The target is a nucleotidyltransferase domain-containing protein from Rhodothermales. Its binding site spans a largely hydrophobic helical surface and neighbouring strands and loops with several acidic residues.

Target sequence: MTAVLPDSTPPHVRAALAEAKARLEAIYGDRLVRVVLYGSRARGDARPDSDVDLLVVLRGDYQAHRELKDRLVPVTLDLLDRYGVAVSAQPYGDGELRNHTLTFPRNVDREGVTL

Starting minibinder, 64 residues: SLEDRAVELLRSGMSYEDQFAEMKRILKENGYTDPEGIEDDAYFYLFRMAIRMQDYAAIDRILQ

In silico complex, binder last:
């Protein structure tokens, strides 16, 4: 993982983020534009039990509901089981969308860390 | 907060169907006017809070 994370980031959270990035790359390939960490883990003010907020930016059309249930949720559950880390992965399309779009988290522009 | 409202719904004893419907209503009251996106937002708020709470029963209900 080459992203600059806050120095306070625990080792198990670093491991969970690295695995999340690798699995998302395997799932999406060229459709994956970027993965952005935001929230307290990006700011450096997370508590030990804070969740991990990820924005998953995808190229092309997608159905957000289907992406959550079929692809992102299994990753989230496995990371919770393996690392004890609650990862919230929200898909976002950067182009023309044909399905429902999740509301873009406003704080990503201020505090996002591209992984 | 919307997160607090989602947690209250998850703890309410309501069915998931009723929790989901109520979360959509709450989102509409809070300025979410996109009818195509509101279902995804409601699903996301309930799922995110269930994961944060590590409430595996709620997670299972949401994923059915």
């Amino acid at each position: 993982m080459t992203a600059v994370l806050p120095d306070s980031t625990p080792p198990h959270v670093r491991a969970a983020l690295a695995e999340a990035k690798a699995r998302l790359e395997a799932i999406y390939g060229d459709r994956l534009v970027r993965v952005v960490l935001y929230g307290s883990r990006a700011r450096g003010d997370a508590r030990p039990d804070s969740d991990v907020d990820l924005l998953v930016v995808l190229r092309g059309d997608y159905q957000a509901h289907r992406e959550l249930k079929d692809r992102l949720v299994p990753v989230t559950l496995d990371l919770l089981d393996r690392y004890g880390v609650a990862v919230s992965a929200q898909p976002y399309g950067d182009g023309e969308l044909r399905n429902h779009t999740l509301t873009f988290p406003r704080n990503v522009d201020r505090e996002g860390v591209t992984l | 907060s919307l997160e607090d409202r989602a947690v209250e719904l998850l703890r309410s004893g309501m069915s998931y169907e009723d929790q989901f419907a109520e979360m959509k209503r709450i989102l509409k009251e809070n300025g979410y006017t996109d009818p195509e996106g509101i279902e995804d937002d409601a699903y996301f708020y309930l799922f995110r809070m269930a994961i944060r709470m590590q409430d595996y029963a709620a997670i299972d209900r949401i994923l059915q």

All structures and binding outcomes here are computed, not measured. Each mutant is built on and compared with the baseline, the best design so far.

## Mutant 1: E36K+G37Q+R48K

Compared with the starting design, the binder carrying E36K+G37Q+R48K shows a large gain in predicted affinity. On binder helix 3, position 36 trades packing on target H100 for a hydrogen bond to Y62 and a salt bridge with E96. Q37 hydrogen-bonds to target Y92, where glycine made little contact, and K48 adds a salt bridge with target D53. The pose shifts, moving binder D41 from target T103 to Q90. Better charge pairing probably helps, though no substitution can be credited alone. All three carry forward.

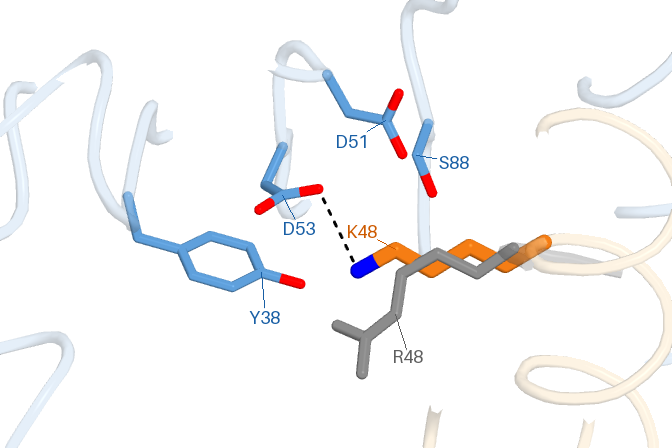
R48K, with the old side chain gray, the new one orange, and target Y38, D51, D53 and S88 blue. These views use one predicted model apiece and draw its polar contacts as dashes; the description keeps to bonds found in a majority of the models.

## Mutant 2: I59V

Were the binder to take on I59V, the expected result would be a loss of binding. On helix 4, I59 rests against target L77, which the shorter valine apparently cannot reach steadily. I59 stays.

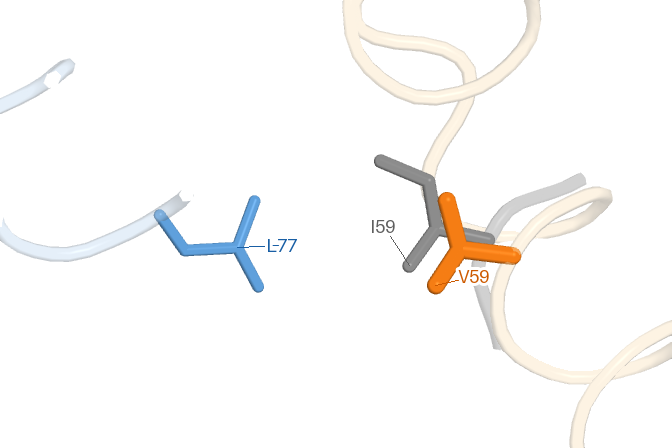
I59V beside target L77.

## Mutant 3: I51K+Q54L

Relative to the baseline, I51K+Q54L greatly weakens the modelled association. Binder I51 lies against target V73, T76 and L77, and loop residue Q54 against target L80. The mutant cannot be placed reliably, so its contacts are unknown, but burying a lysine in that hydrophobic patch is a plausible cost.

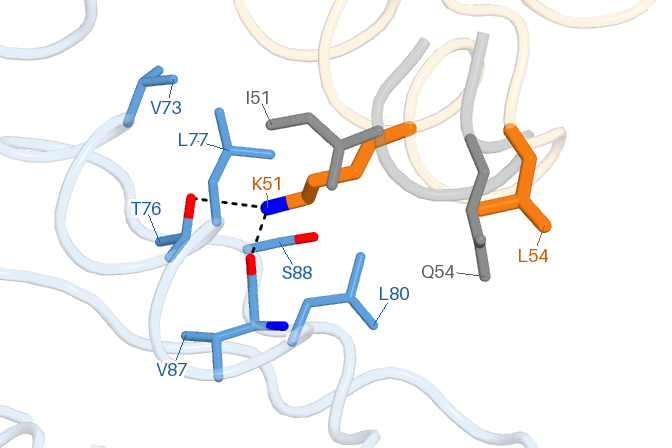
I51K+Q54L with target V73, T76, L77 and L80.

## Mutant 4: K48R

K48R likely makes a far poorer binder than the baseline. Arginine still touches target S88 but loses the salt bridge with D53. Positive charge alone seems insufficient, and the smaller tip of lysine may fit better.

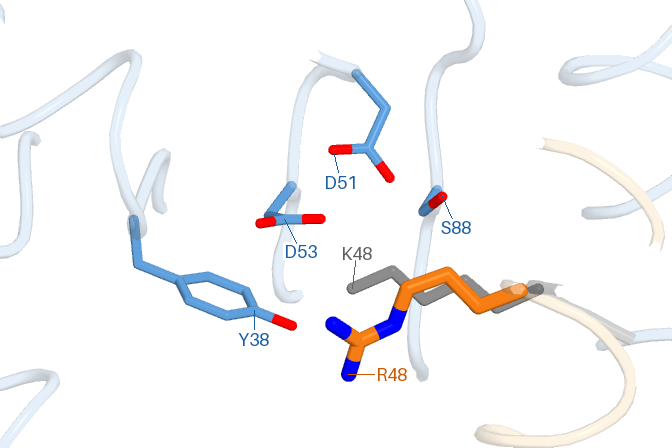
K48R near target D51, D53 and S88.

## Mutant 5: K36W+K48H

Against the baseline, the binder carrying K36W+K48H shows a large loss of predicted affinity. No dependable pose emerges. The substitutions remove the lysines that pair with target E96 and D53, and neither tryptophan nor a mostly neutral histidine is likely to replace their charge.

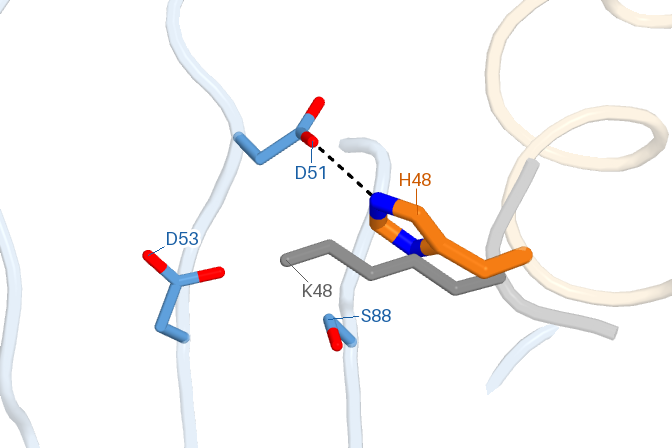
K48H near target D51, D53 and S88.

## Mutant 6: F47L+I51V

With F47L+I51V, the binder would be expected to bind better. On helix 3, L47 keeps the phenylalanine's contacts with target L68 and V73, while V51 only grazes the patch that isoleucine covered. The contacts do not explain the gain, though leucine may fit more easily than a rigid ring. Both substitutions join the baseline.

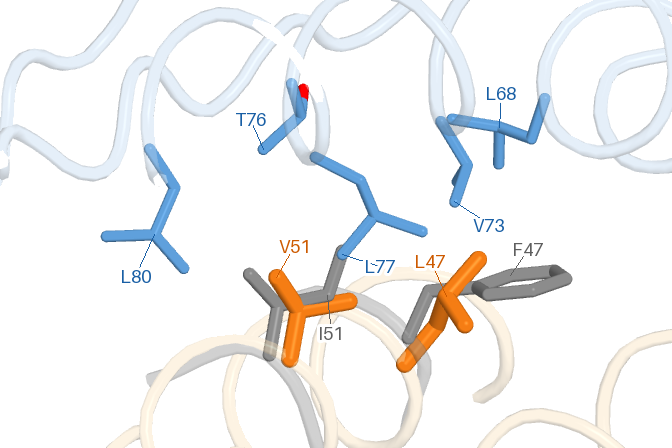
F47L+I51V with target L68, V73, T76, L77 and L80.

## Mutant 7: K48L

K48L sharply weakens the computed association relative to the new baseline. Leucine retains contact with target S88 but cannot pair with D53. Binder R52 takes up that salt bridge, apparently without making up for the lysine.

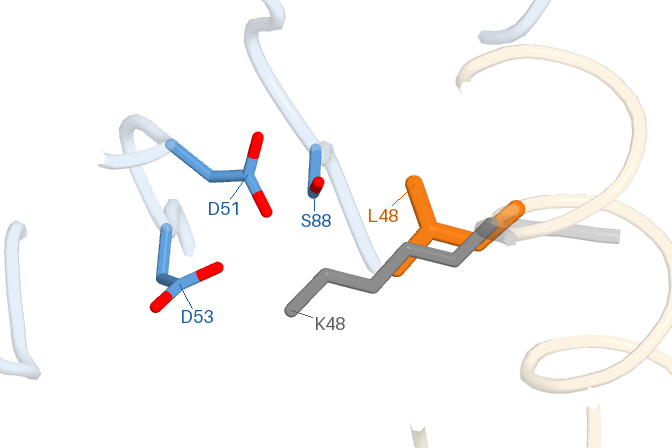
K48L near target D51, D53 and S88.

## Mutant 8: D40K

D40K is predicted to give a much poorer binder. On helix 3, D40 sits against target A64, whereas K40 reaches target Y92 and pairs with E96. Binder K36 loses its bonds to target Y62 and E96, and binder Q37 leaves target L102. The new lysine seems to compete for a partner already in use.

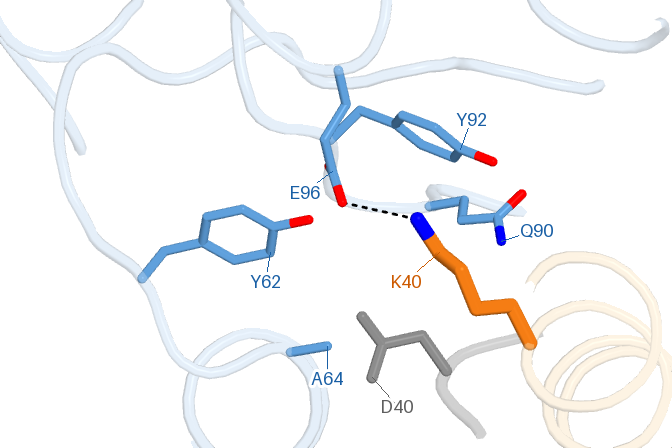
D40K among target Y62, A64, Y92 and E96.

## Mutant 9: D34I+F44H+L47W

The binder carrying D34I+F44H+L47W shows a steep drop in predicted affinity. Loop position 34 still touches target L102, and W47 adds contact with target T76. On helix 3, H44 hydrogen-bonds to target Q90 but gives up the phenylalanine's packing on L68 and A89. Binder K36 and Q37 also lose hydrogen bonds, so the cost may have several sources.

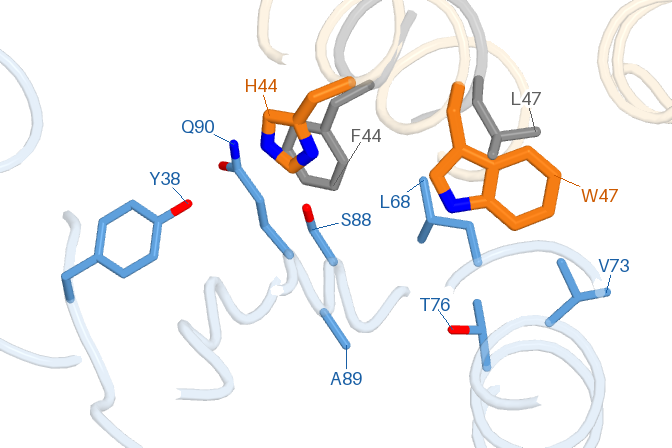
F44H+L47W with target L68, V73, T76, A89 and Q90.

## Mutant 10: Q37N+K48R+V51I

Were the binder to adopt Q37N+K48R+V51I, predicted binding would fall markedly. The shorter N37 loses the hydrogen bond to target Y92, while R48 pairs with target D51 and D53 and I51 meets target V73 and T76. Binder K36, F44 and L63 lose interactions with target Y62, L68 and K69, respectively. These scattered losses appear to outweigh the local gains.

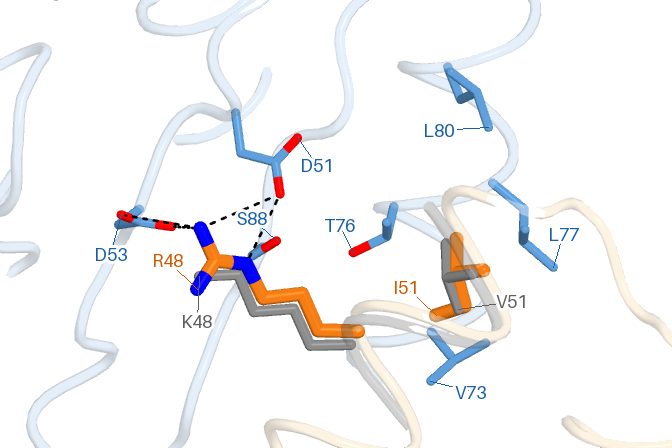
K48R+V51I with target D51, D53, V73, T76 and S88.

## Mutant 11: Q37F+Y43F+F44I

Relative to the baseline, Q37F+Y43F+F44I greatly weakens the modelled association. F37 touches target E96 and cannot hydrogen-bond to Y92. F43 preserves the tyrosine's contacts with target H65 and L68, but I44 retains only target Q90. The pose shifts and binder K36 and D41 lose their polar links, suggesting a broadly disturbed fit.

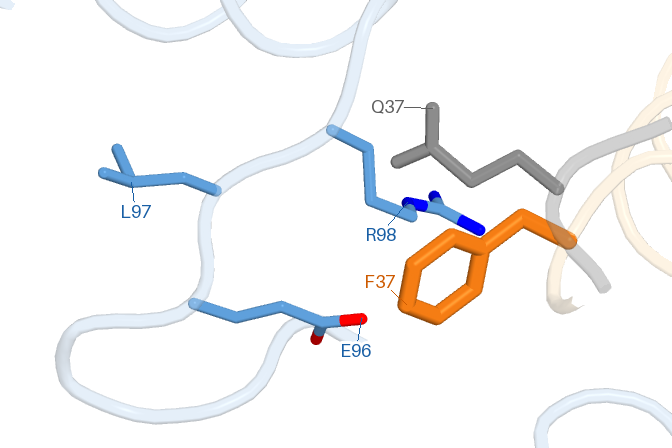
Q37F near target E96, L97 and R98, with the old binder laid onto the new pose.

## Mutant 12: G31A+F44Q+L63R

G31A+F44Q+L63R likely yields a far weaker binder. In the baseline, loop residue G31 skims target T103, F44 covers target L68, A89 and Q90, and L63 on helix 4 lies against target K69 and V73. The mutant's placement is uncertain, but making two hydrophobic contact residues polar could be costly.

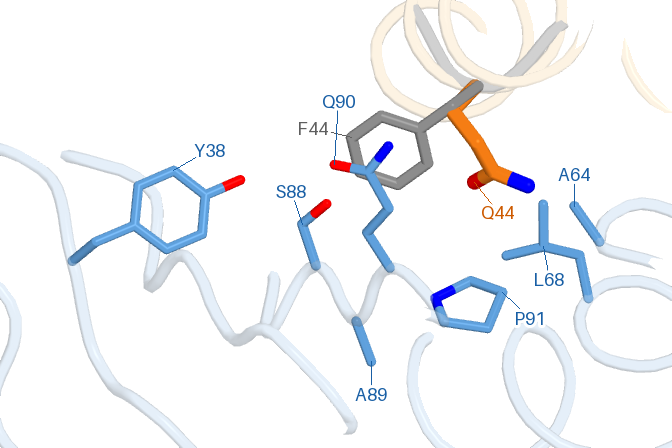
F44Q near target L68, A89 and Q90, with the mutant laid onto the earlier design's pose.

## Mutant 13: D40L

Compared with the baseline, the binder carrying D40L shows lower predicted affinity. Leucine loses the contact with target A64 and finds no steady partner. Although binder Y56 gains target L77, binder K36 again loses its hydrogen bond to target Y62. The aspartate may help orient that lysine, one helical turn away.

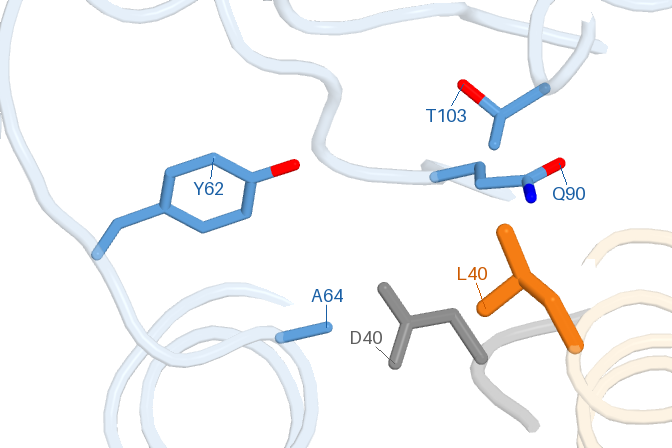
D40L among target Y62, A64, Q90 and T103.

## Mutant 14: V51I

Were the binder to take on V51I, the expected result would be improved binding. Where valine made only glancing contact, isoleucine settles against target V73, T76 and L77. Its extra methyl group probably fills the patch better, although binder R52 loses some packing on target D51. This return to the starting residue carries forward.

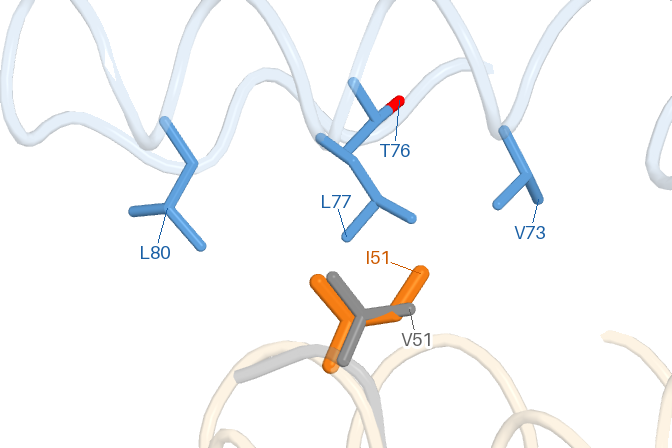
V51I with target V73, T76, L77 and L80.

## Mutant 15: D34E+K36E+L47I

D34E+K36E+L47I strongly weakens the computed association relative to the new baseline. The pose shifts, E34 leaves target L102, and I47 keeps target V73 but not L68. E36 loses the lysine's bonds to target Y62 and E96, and repulsion from E96 may add to the damage.

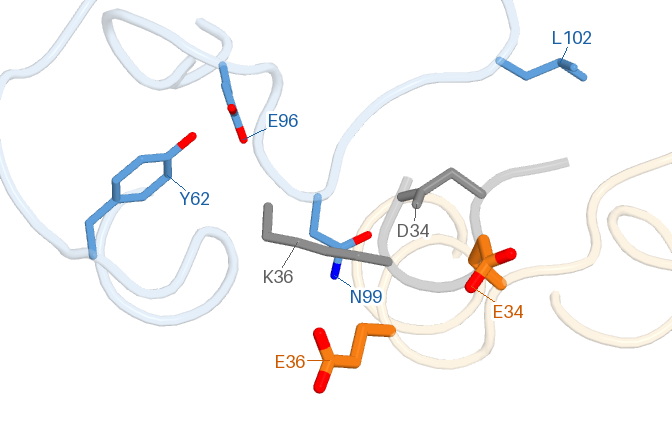
D34E+K36E with target Y62, E96, N99 and L102.

## Mutant 16: Y43F+F44V+K48A

Y43F+F44V+K48A is predicted to make a much poorer binder. F43 again preserves its contacts, but V44 no longer reaches target L68, and A48 loses the salt bridge with target D53 and scarcely meets S88. The two shortened side chains are the likelier causes.

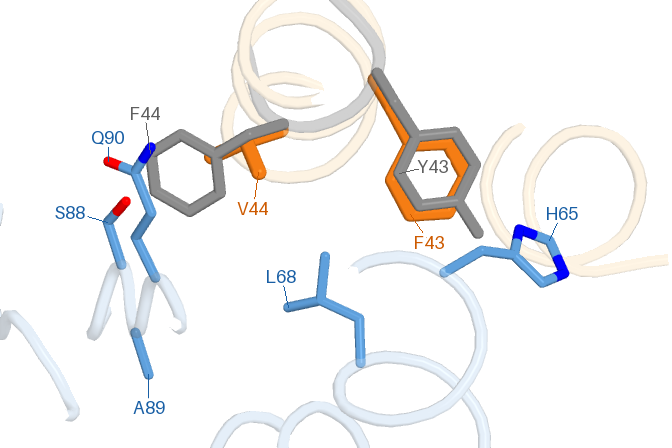
Y43F+F44V with target H65, L68 and Q90.

## Mutant 17: D34V+D40Y

The binder carrying D34V+D40Y shows a large loss of modelled affinity. Y40 keeps target A64, spreads over Q90, P91 and Y92, and hydrogen-bonds to the P91 backbone. However, binder V34 leaves target L102, binder I51 leaves target L77, and binder K36 loses its bond to target Y62. The bulky ring may gain contacts at the expense of others.

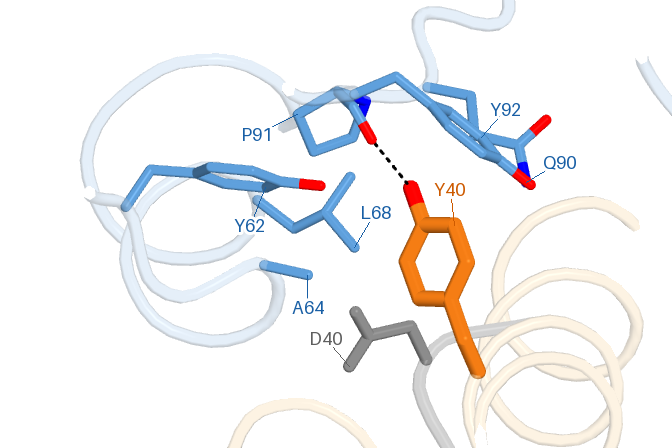
D40Y among target Y62, A64, Q90, P91 and Y92.

## Mutant 18: F44H

With F44H alone, predicted binding would drop steeply. Histidine stays against target Q90 and adds a hydrogen bond to it, but loses L68. The polar bond seems a poor exchange for hydrophobic packing, and F44 stays.

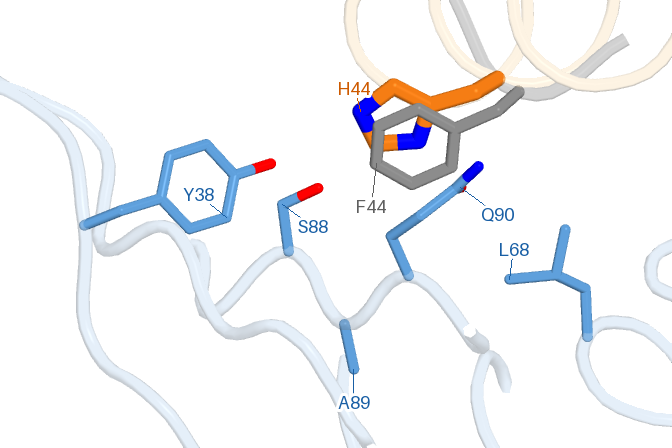
F44H with target L68, S88, A89 and Q90.

## The best design and what the target favors

The best design is mutant 14, which differs from the start by E36K+G37Q+F47L+R48K. It is predicted to bind far better than the start, through a confidently modelled interface.

Final sequence: SLEDRAVELLRSGMSYEDQFAEMKRILKENGYTDPKQIEDDAYFYLLKMAIRMQDYAAIDRILQ

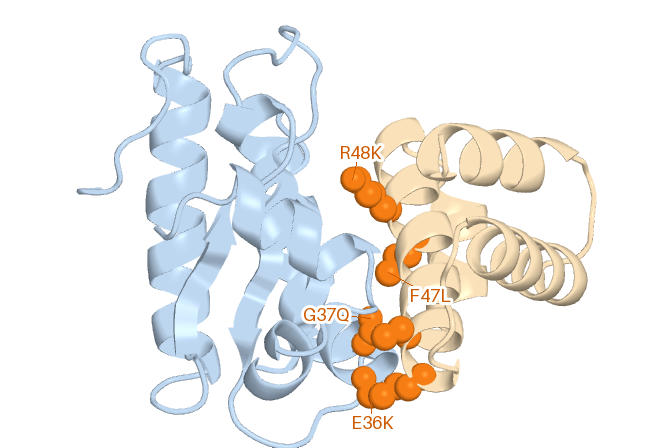
The final complex, with the target pale blue, the binder pale orange and side chains that differ from the start as orange spheres.

The predictions favor a binder whose helix 3 combines hydrophobic packing with well-placed lysines. Binder F44, L47 and I51 cover target L68, Q90, V73, T76 and L77, supported by binder Y43 and L63. Single substitutions favor phenylalanine over histidine at 44, and isoleucine over valine at 51 and 59.

Among the polar positions, binder K48 pairs with target D53 and outranks both arginine and leucine. Binder K36 engages target Y62 and E96, with Q37 alongside, though these two are only ever changed in combinations. Aspartate is favored at 40, perhaps because it supports K36.

The predictions disfavor removing either lysine, putting polar groups into the hydrophobic patch, and adding side chains whose new contacts displace existing ones.